The target is a carboxymuconolactone decarboxylase family protein from an unclassified Mycobacterium.

Target sequence: MARLPYPPRDTMPVETADLLNGLPRNNITEMLAHAHPLAGPFLRMAQAQFTALELSDRQRELVILAVSGLVECDYEYVQHVPIFASVGIDADLRDRVRGGDFDAPGDPGERALLAFVAAVVRAPRMTDEVFATTRRYLTDRQIVEMLQLVGFYWGVGRMSTMLELELDVPEGLESITAVATMDR

Starting minibinder: NDDDEEVEEILAILSYLKRKFLNSDDDDEKEKIAEKFRAVLERIKERFSPDSDKKLIVVVALL

This is the structural model for those sequences.
């Protein structure tokens, strides 16, 4: 049970209600609508993070996975399990990184990426050594992308855990025709 | 219009693939679902402009 009620459509401006009505049900965005001026900007940031970063999809998902473990958020973890698989993070790697084993990847660049995530989440500053190692594997742009991505999913994590949001249960099969075409 | 129809199709496919993945106990089946999921994610990046409200709708399903 979430610790706040999800806001009814009649408690928000019409433009926020219209935005949410055009979206699939997502408990993060439904709850975020209490702070309705933030809904659009939040979604645009997510859109940019999923579609427009120099970081690869695999790098993004490793960050999200590590943050989910560090902030102890089941919401974003469960939501992303199929997405982790889609970028080649197998169940063994997924479980190890979720549990805080940031040495699990065979690739040294990925280990450096995970060490960076841990440093960002755990303290306001990192050592010169961690930063120098990060710079060997990530460009200036990618480092700034990493910082924004970590902050974004830390925020999702805290909203989920502090408000005890329910997991999003996938809806039933709404379009059998579209799905059947996909399976062919 | 055509974009709205495509968005509805993509959302239905993503919902189906997530459900099938989470309910599967078969590693080979999960791998095939993951490959299809990956293909849909690439389609989203290629089909819609960066500023499109249509991309926004689909990204919420991934959030």
């Amino acid at each position: 049970m979430a610790r706040l009620p999800y806001p009814p459509r009649d408690t928000m401006p019409v433009e926020t209600a219209d935005l949410l009505n055009g979206l699939p049900r997502n408990n993060i965005t439904e709850m975020l609508a209490h702070a309705h001026p933030l809904a659009g900007p939040f979604l645009r940031m997510a859109q940019a993070q999923f579609t427009a970063l120099e970081l690869s999809d695999r790098q993004r998902e490793l960050v999200i996975l590590a943050v989910s473990g560090l902030v102890e958020c089941d919401y974003e973890y469960v939501q992303h399990v199929p997405i982790f698989a889609s970028v080649g993070i197998d169940a063994d790697l997924r479980d190890r990184v979720r549990g805080g084993d940031f040495d699990a990847p065979g690739d040294p660049g990925e280990r450096a990426l995970l060490a960076f995530v841990a440093a960002v989440v755990r303290a306001p500053r990192m050592t010169d050594e961690v930063f120098a190692t990060t710079r060997r594997y990530l460009t200036d742009r990618q480092i700034v992308e990493m910082l924004q991505l970590v902050g974004f999913y830390w925020g999702v994590g805290r909203m989920s855990t502090m408000l005890e949001l329910e997991l999003d249960v996938p809806e039933g099969l709404e379009s059998i025709t579209a799905v059947a075409t996909m399976d062919r | 219009n055509d974009d709205d129809e495509e968005v509805e199709e993509i959302l239905a496919i993503l919902s189906y693939l997530k459900r099938k993945f989470l309910n599967s106990d078969d590693d080979d089946e999960k791998e095939k679902i993951a490959e299809k999921f990956r293909a849909v994610l690439e389609r989203i990046k290629e089909r819609f402009s960066p500023d499109s409200d249509k991309k926004l709708i689909v990204v919420v399903a991934l959030l």

All structures and binding effects here come from computation rather than experiment.

What does Glu42→Met do in the binder's second helix, where the glutamate lies near the like charge of target Asp57? Predicted binding is about the same. Methionine removes that pairing but finds no steady contact, suggesting that the repulsion costs little. The starting sequence remains the working design.

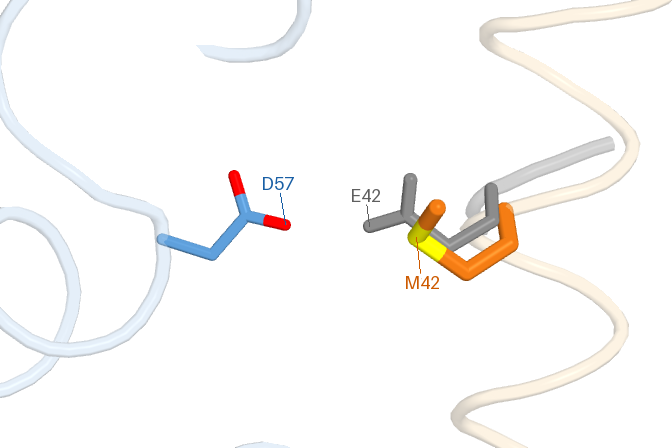
Glu42→Met near target Asp57, with the old side chain gray, the new one orange and target residues blue. Only one of the repeated predictions is pictured each time, with dashes for its possible hydrogen bonds; some don't hold up in repeat predictions, and the text doesn't count them.

How about Lys36→Tyr, replacing a second-helix lysine that rests against target Met182 and forms a salt bridge with Asp183? The predicted effect is neutral, and the swap is dropped. Tyrosine keeps neither contact, so the lysine's interactions may be worth little overall.

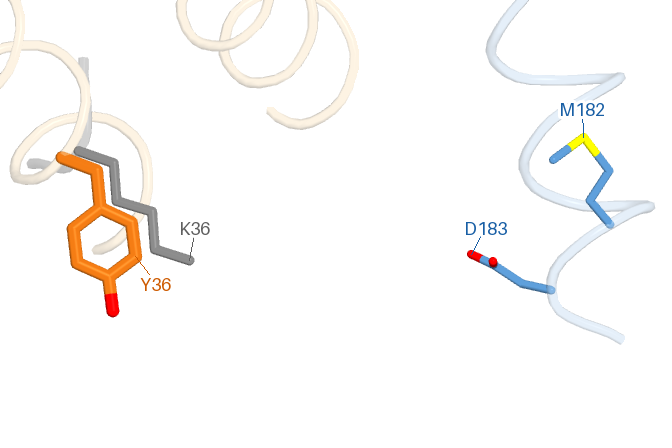
Lys36→Tyr with target Met182 and Asp183.

What happens with Arg19→Lys in the first helix, where arginine only grazes target Pro170 and Glu171? Predicted binding hardly moves. Lysine settles against Pro170 and preserves the positive charge, which probably makes it an even trade. Arg19 stays.

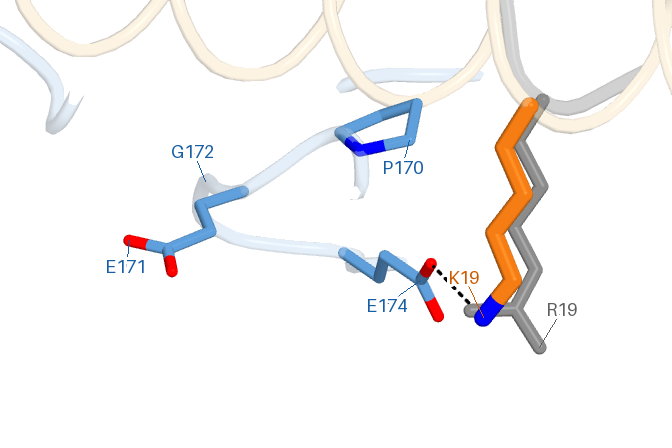
Arg19→Lys beside target Pro170, Glu171, Gly172 and Glu174.

And Lys36→Glu, which reverses the charge of the residue touching target Met182 and Asp183? This is predicted to strengthen binding, and Glu36 enters the working design. Glutamate has no steady target contact. Since tyrosine loses the same interactions without a gain, the contacts do not explain the improvement.

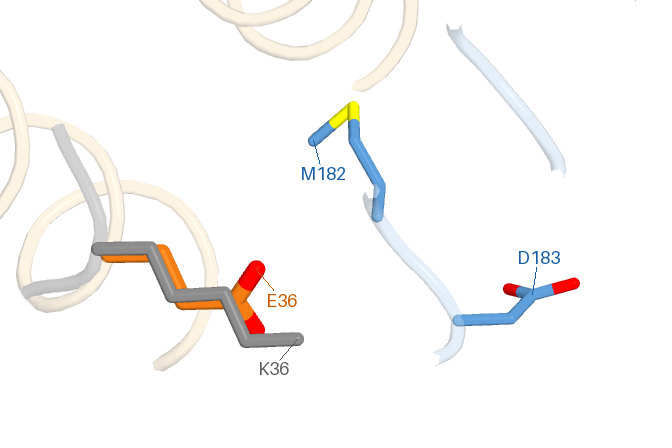
Lys36→Glu with target Met182 and Asp183.

How does Tyr16→Trp fare? This first-helix tyrosine touches target Leu173 and Val179 in the starting model, but has no steady partner in the working design. The result is a poorer predicted binder, so Tyr16 stays. The larger ring finds no lasting contact either, leaving the cause unclear.

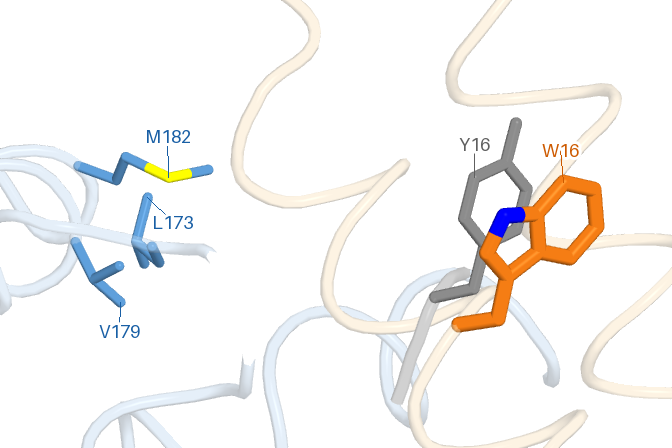
Tyr16→Trp with target Leu173, Val179 and Met182.

What comes of Arg19→Lys + Phe21→Ile, both in the first helix? In the working design, Arg19 lies against target Gly172 and Leu173, while Phe21 covers Val81, Pro82 and Ala85. The predicted effect is strongly negative, and the pair is discarded. Lys19 touches Pro170, Ile21 reaches only Pro82, and binder Ser52 loses its backbone hydrogen bond to target Gln47. Because Lys19 was neutral earlier, suspicion falls on losing the ring, though this design does not isolate that swap.

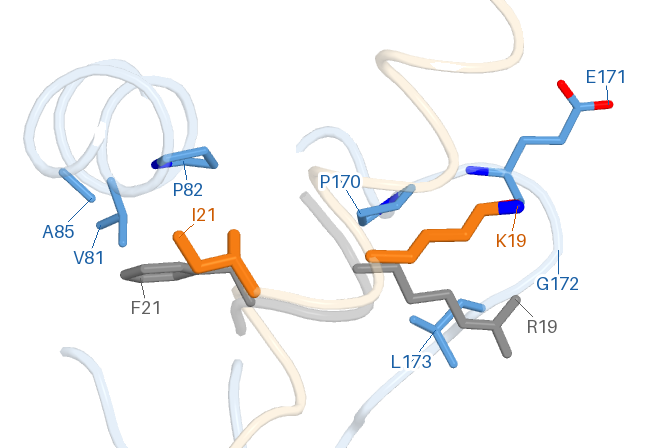
Arg19→Lys + Phe21→Ile with target Val81, Pro82, Ala85 and Pro170 through Leu173.

Can Phe21→Leu stand in for the ring that spans target Val81, Pro82 and Ala85? It is predicted to weaken binding greatly, so Phe21 stays. Like isoleucine, leucine holds only Pro82. In the binder's third helix, Val59 also loses contact with target Ala46, and Val60 with Asn26. Hydrophobicity alone seems insufficient here: the patch probably needs the reach of a broad, flat side chain.

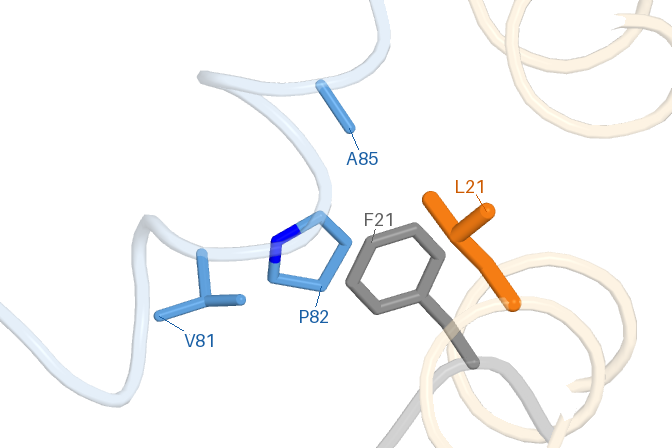
Phe21→Leu against target Val81, Pro82 and Ala85.

What about Glu9→Arg + Ala61→Leu? Glu9, in the first helix, has no steady target contact, and Ala61, in the third, just brushes target Pro24 and Gln79. The predicted effect is negative, and neither swap is kept. Arg9 finds no partner, while Leu61 presses against Pro24 and makes a backbone hydrogen bond to Gln79. The binder shifts, bringing its Leu41 and Lys45 onto target Phe50 and taking its Leu63 off Ala46. The added bulk may force that movement, but either swap could account for the loss.

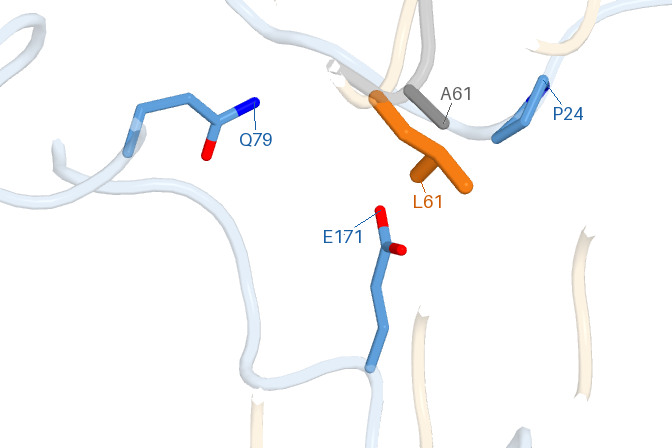
Ala61→Leu with target Pro24, Gln79 and Glu171.

Where does Glu9→Ala + Leu56→Ala lead? Glu9 has no steady partner, whereas third-helix Leu56 nestles against target Leu43, Arg44 and Gln47, with a backbone hydrogen bond to Gln47. This design is a poorer predicted binder and is set aside. Ala9 makes no lasting contact, Ala56 retains only the hydrogen bond, and binder Leu63 leaves target Ala46. A methyl group is probably too short to cover the surface at position 56, although the swap at position 9 may also contribute.

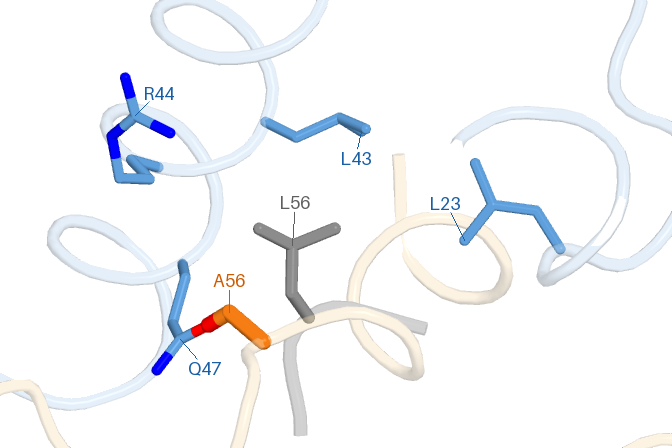
Leu56→Ala with target Leu23, Leu43, Arg44 and Gln47.

What does Leu63→Glu do at the binder's C-terminus, where leucine sits against target Phe42 and Ala46 and its backbone hydrogen-bonds to Gln79? The predicted effect is severely negative, so Leu63 stays. The variant cannot be placed on the target with confidence, and its contacts are therefore unknown. A plausible reason is the cost of stripping water from a charged side chain in a nonpolar pocket.

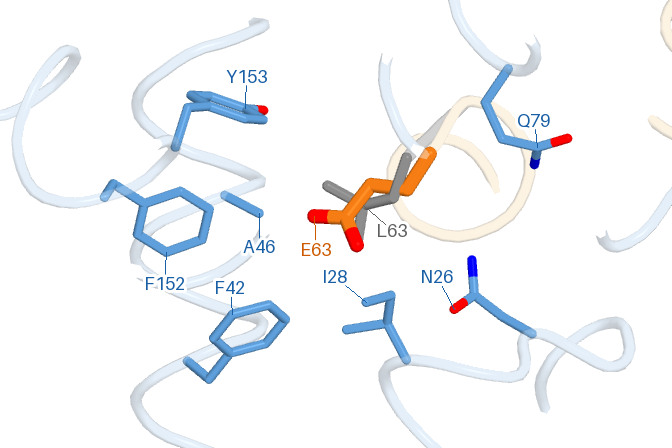
Leu63→Glu among target residues including Phe42, Ala46, Gln79, Phe152 and Tyr153.

How does Phe21→Gln play out, putting a polar amide where the ring meets target Val81, Pro82 and Ala85? It is predicted to weaken binding and is not adopted. Glutamine only skims Pro82 and Ala85. Binder Lys18 loses a hydrogen bond to target Gln79, and binder Leu22 loses touch with Val81. Poor coverage of the patch fits all the replacements for Phe21, though it does not explain why glutamine costs less than leucine.

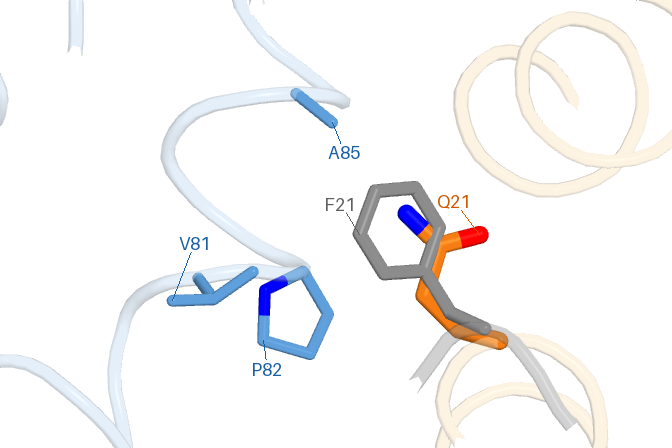
Phe21→Gln against target Val81, Pro82 and Ala85.

What is the effect of Glu9→Leu alone, at a position without a steady target contact? It gives a poorer predicted binder, so Glu9 stays. Leucine has no partner either, and the contacts offer no explanation. Every design that removes Glu9 fares worse, perhaps because its charge helps the binder's fold or overall electrostatics. The earlier losses therefore cannot be pinned on Leu61 or Ala56 alone.

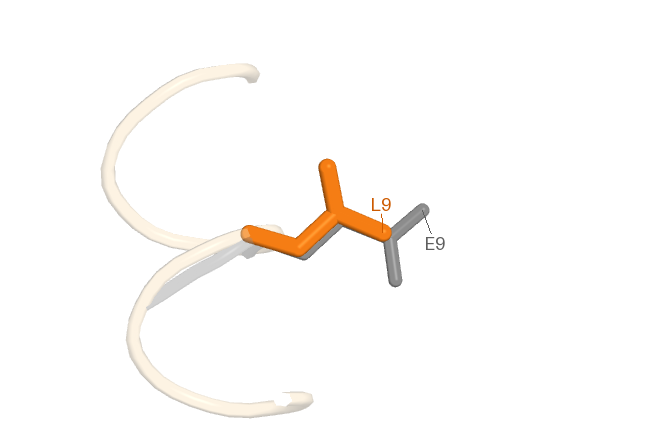
Glu9→Leu, with the old binder laid onto the new pose and no target residue near enough to draw.

And Leu11→Tyr, where the first-helix leucine leans on target Pro24? The predicted effect is negative, and the swap is dropped. Tyrosine still touches Pro24, but binder Val59 loses target Phe50, and binder Leu63 trades Ala46 for Phe152. The larger side chain may disturb how the third helix sits.

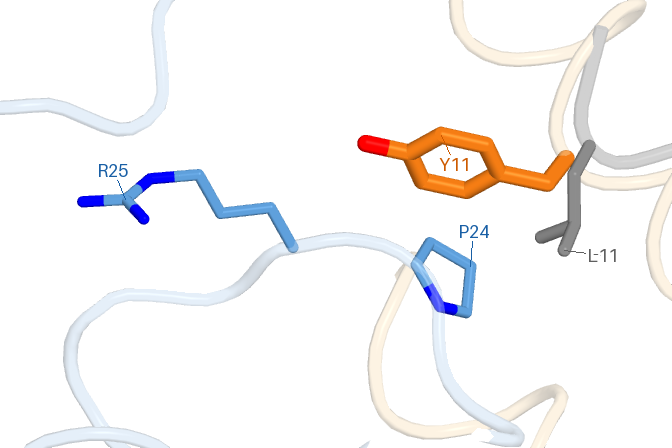
Leu11→Tyr beside target Pro24 and Arg25.

What follows from Lys55→Met + Leu56→Arg in the third helix? Lys55 lies along target Gln47 and Thr51, while Leu56 touches Leu43, Arg44 and Gln47 and bonds to Gln47 through its backbone. The pair makes a better predicted binder and joins the working design. Met55 keeps the lysine's contacts and adds Phe50, an aromatic surface suited to its flexible, nonpolar chain. Arg56 gives up Arg44 but stays against Leu43 and Gln47, hydrogen-bonding to the latter. Its long stem may supply the coverage that alanine lacks. Neither swap is tested alone, so the credit is shared. Binder Leu63 again trades target Ala46 for Phe152, so that exchange need not be harmful.

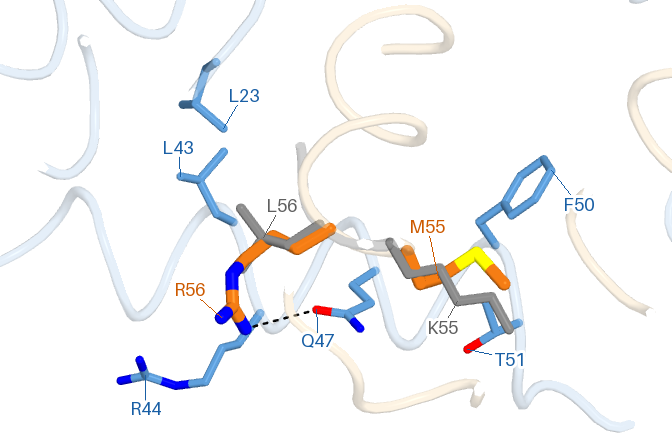
Lys55→Met + Leu56→Arg with target Leu23, Leu43, Arg44, Gln47, Phe50 and Thr51.

Does Glu8→Lys matter, at a first-helix position with no steady target contact? Predicted binding is essentially unchanged, and Glu8 stays. Lysine finds no partner either, so this position probably faces solvent and tolerates either charge.

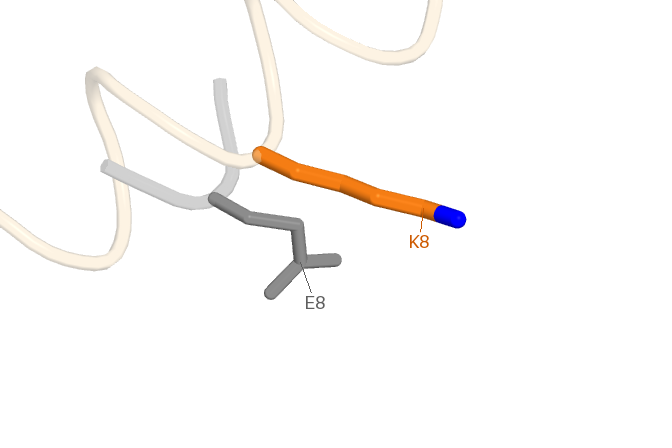
Glu8→Lys, with no target residue near enough to draw.

Which design is best overall? It carries Lys36→Glu + Lys55→Met + Leu56→Arg and is a far better predicted binder than the start, with a confidently modelled interface.

Its sequence: NDDDEEVEEILAILSYLKRKFLNSDDDDEKEKIAEEFRAVLERIKERFSPDSDKMRIVVVALL

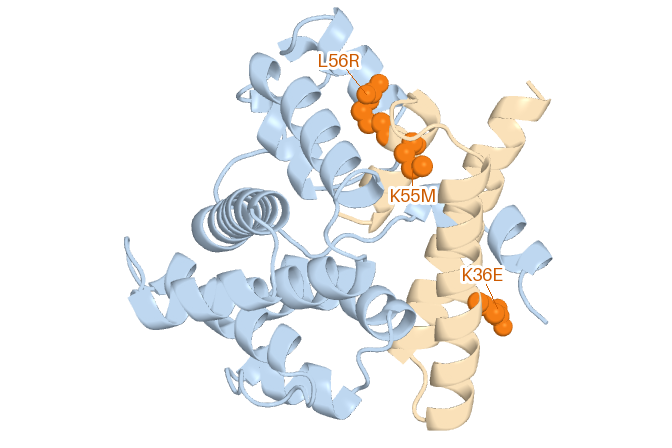
The final complex, with the target pale blue, the binder pale orange and the changed side chains as orange spheres.

What does this target want from a binder? The predictions favor a largely nonpolar interface built around the third helix and C-terminus. Binder Ile57, Val59, Val60 and Leu62 cover a target surface that includes Leu23, Pro24, Ala46, Phe50 and Ile83, while hydrophobic Leu63 meets Phe42 and Phe152. Backbone hydrogen bonds to target Asn26, Gln47 and His80 help position the binder. Long side chains suit positions 55 and 56, where methionine and arginine together cover target Leu43, Gln47, Phe50 and Thr51.

In the first helix, the predictions favor phenylalanine at 21, spanning target Val81, Pro82 and Ala85, and leucine at 11 against Pro24. They also prefer glutamate at binder positions 9 and 36, for reasons the contacts do not reveal, and are indifferent to the swaps tried at 8 and 42. They argue against a negative side chain at 63, aliphatic or amide replacements at 21, and larger side chains at 11 and 16. Enlarging Ala61 or shortening residue 56 also looks risky, though neither is tested alone.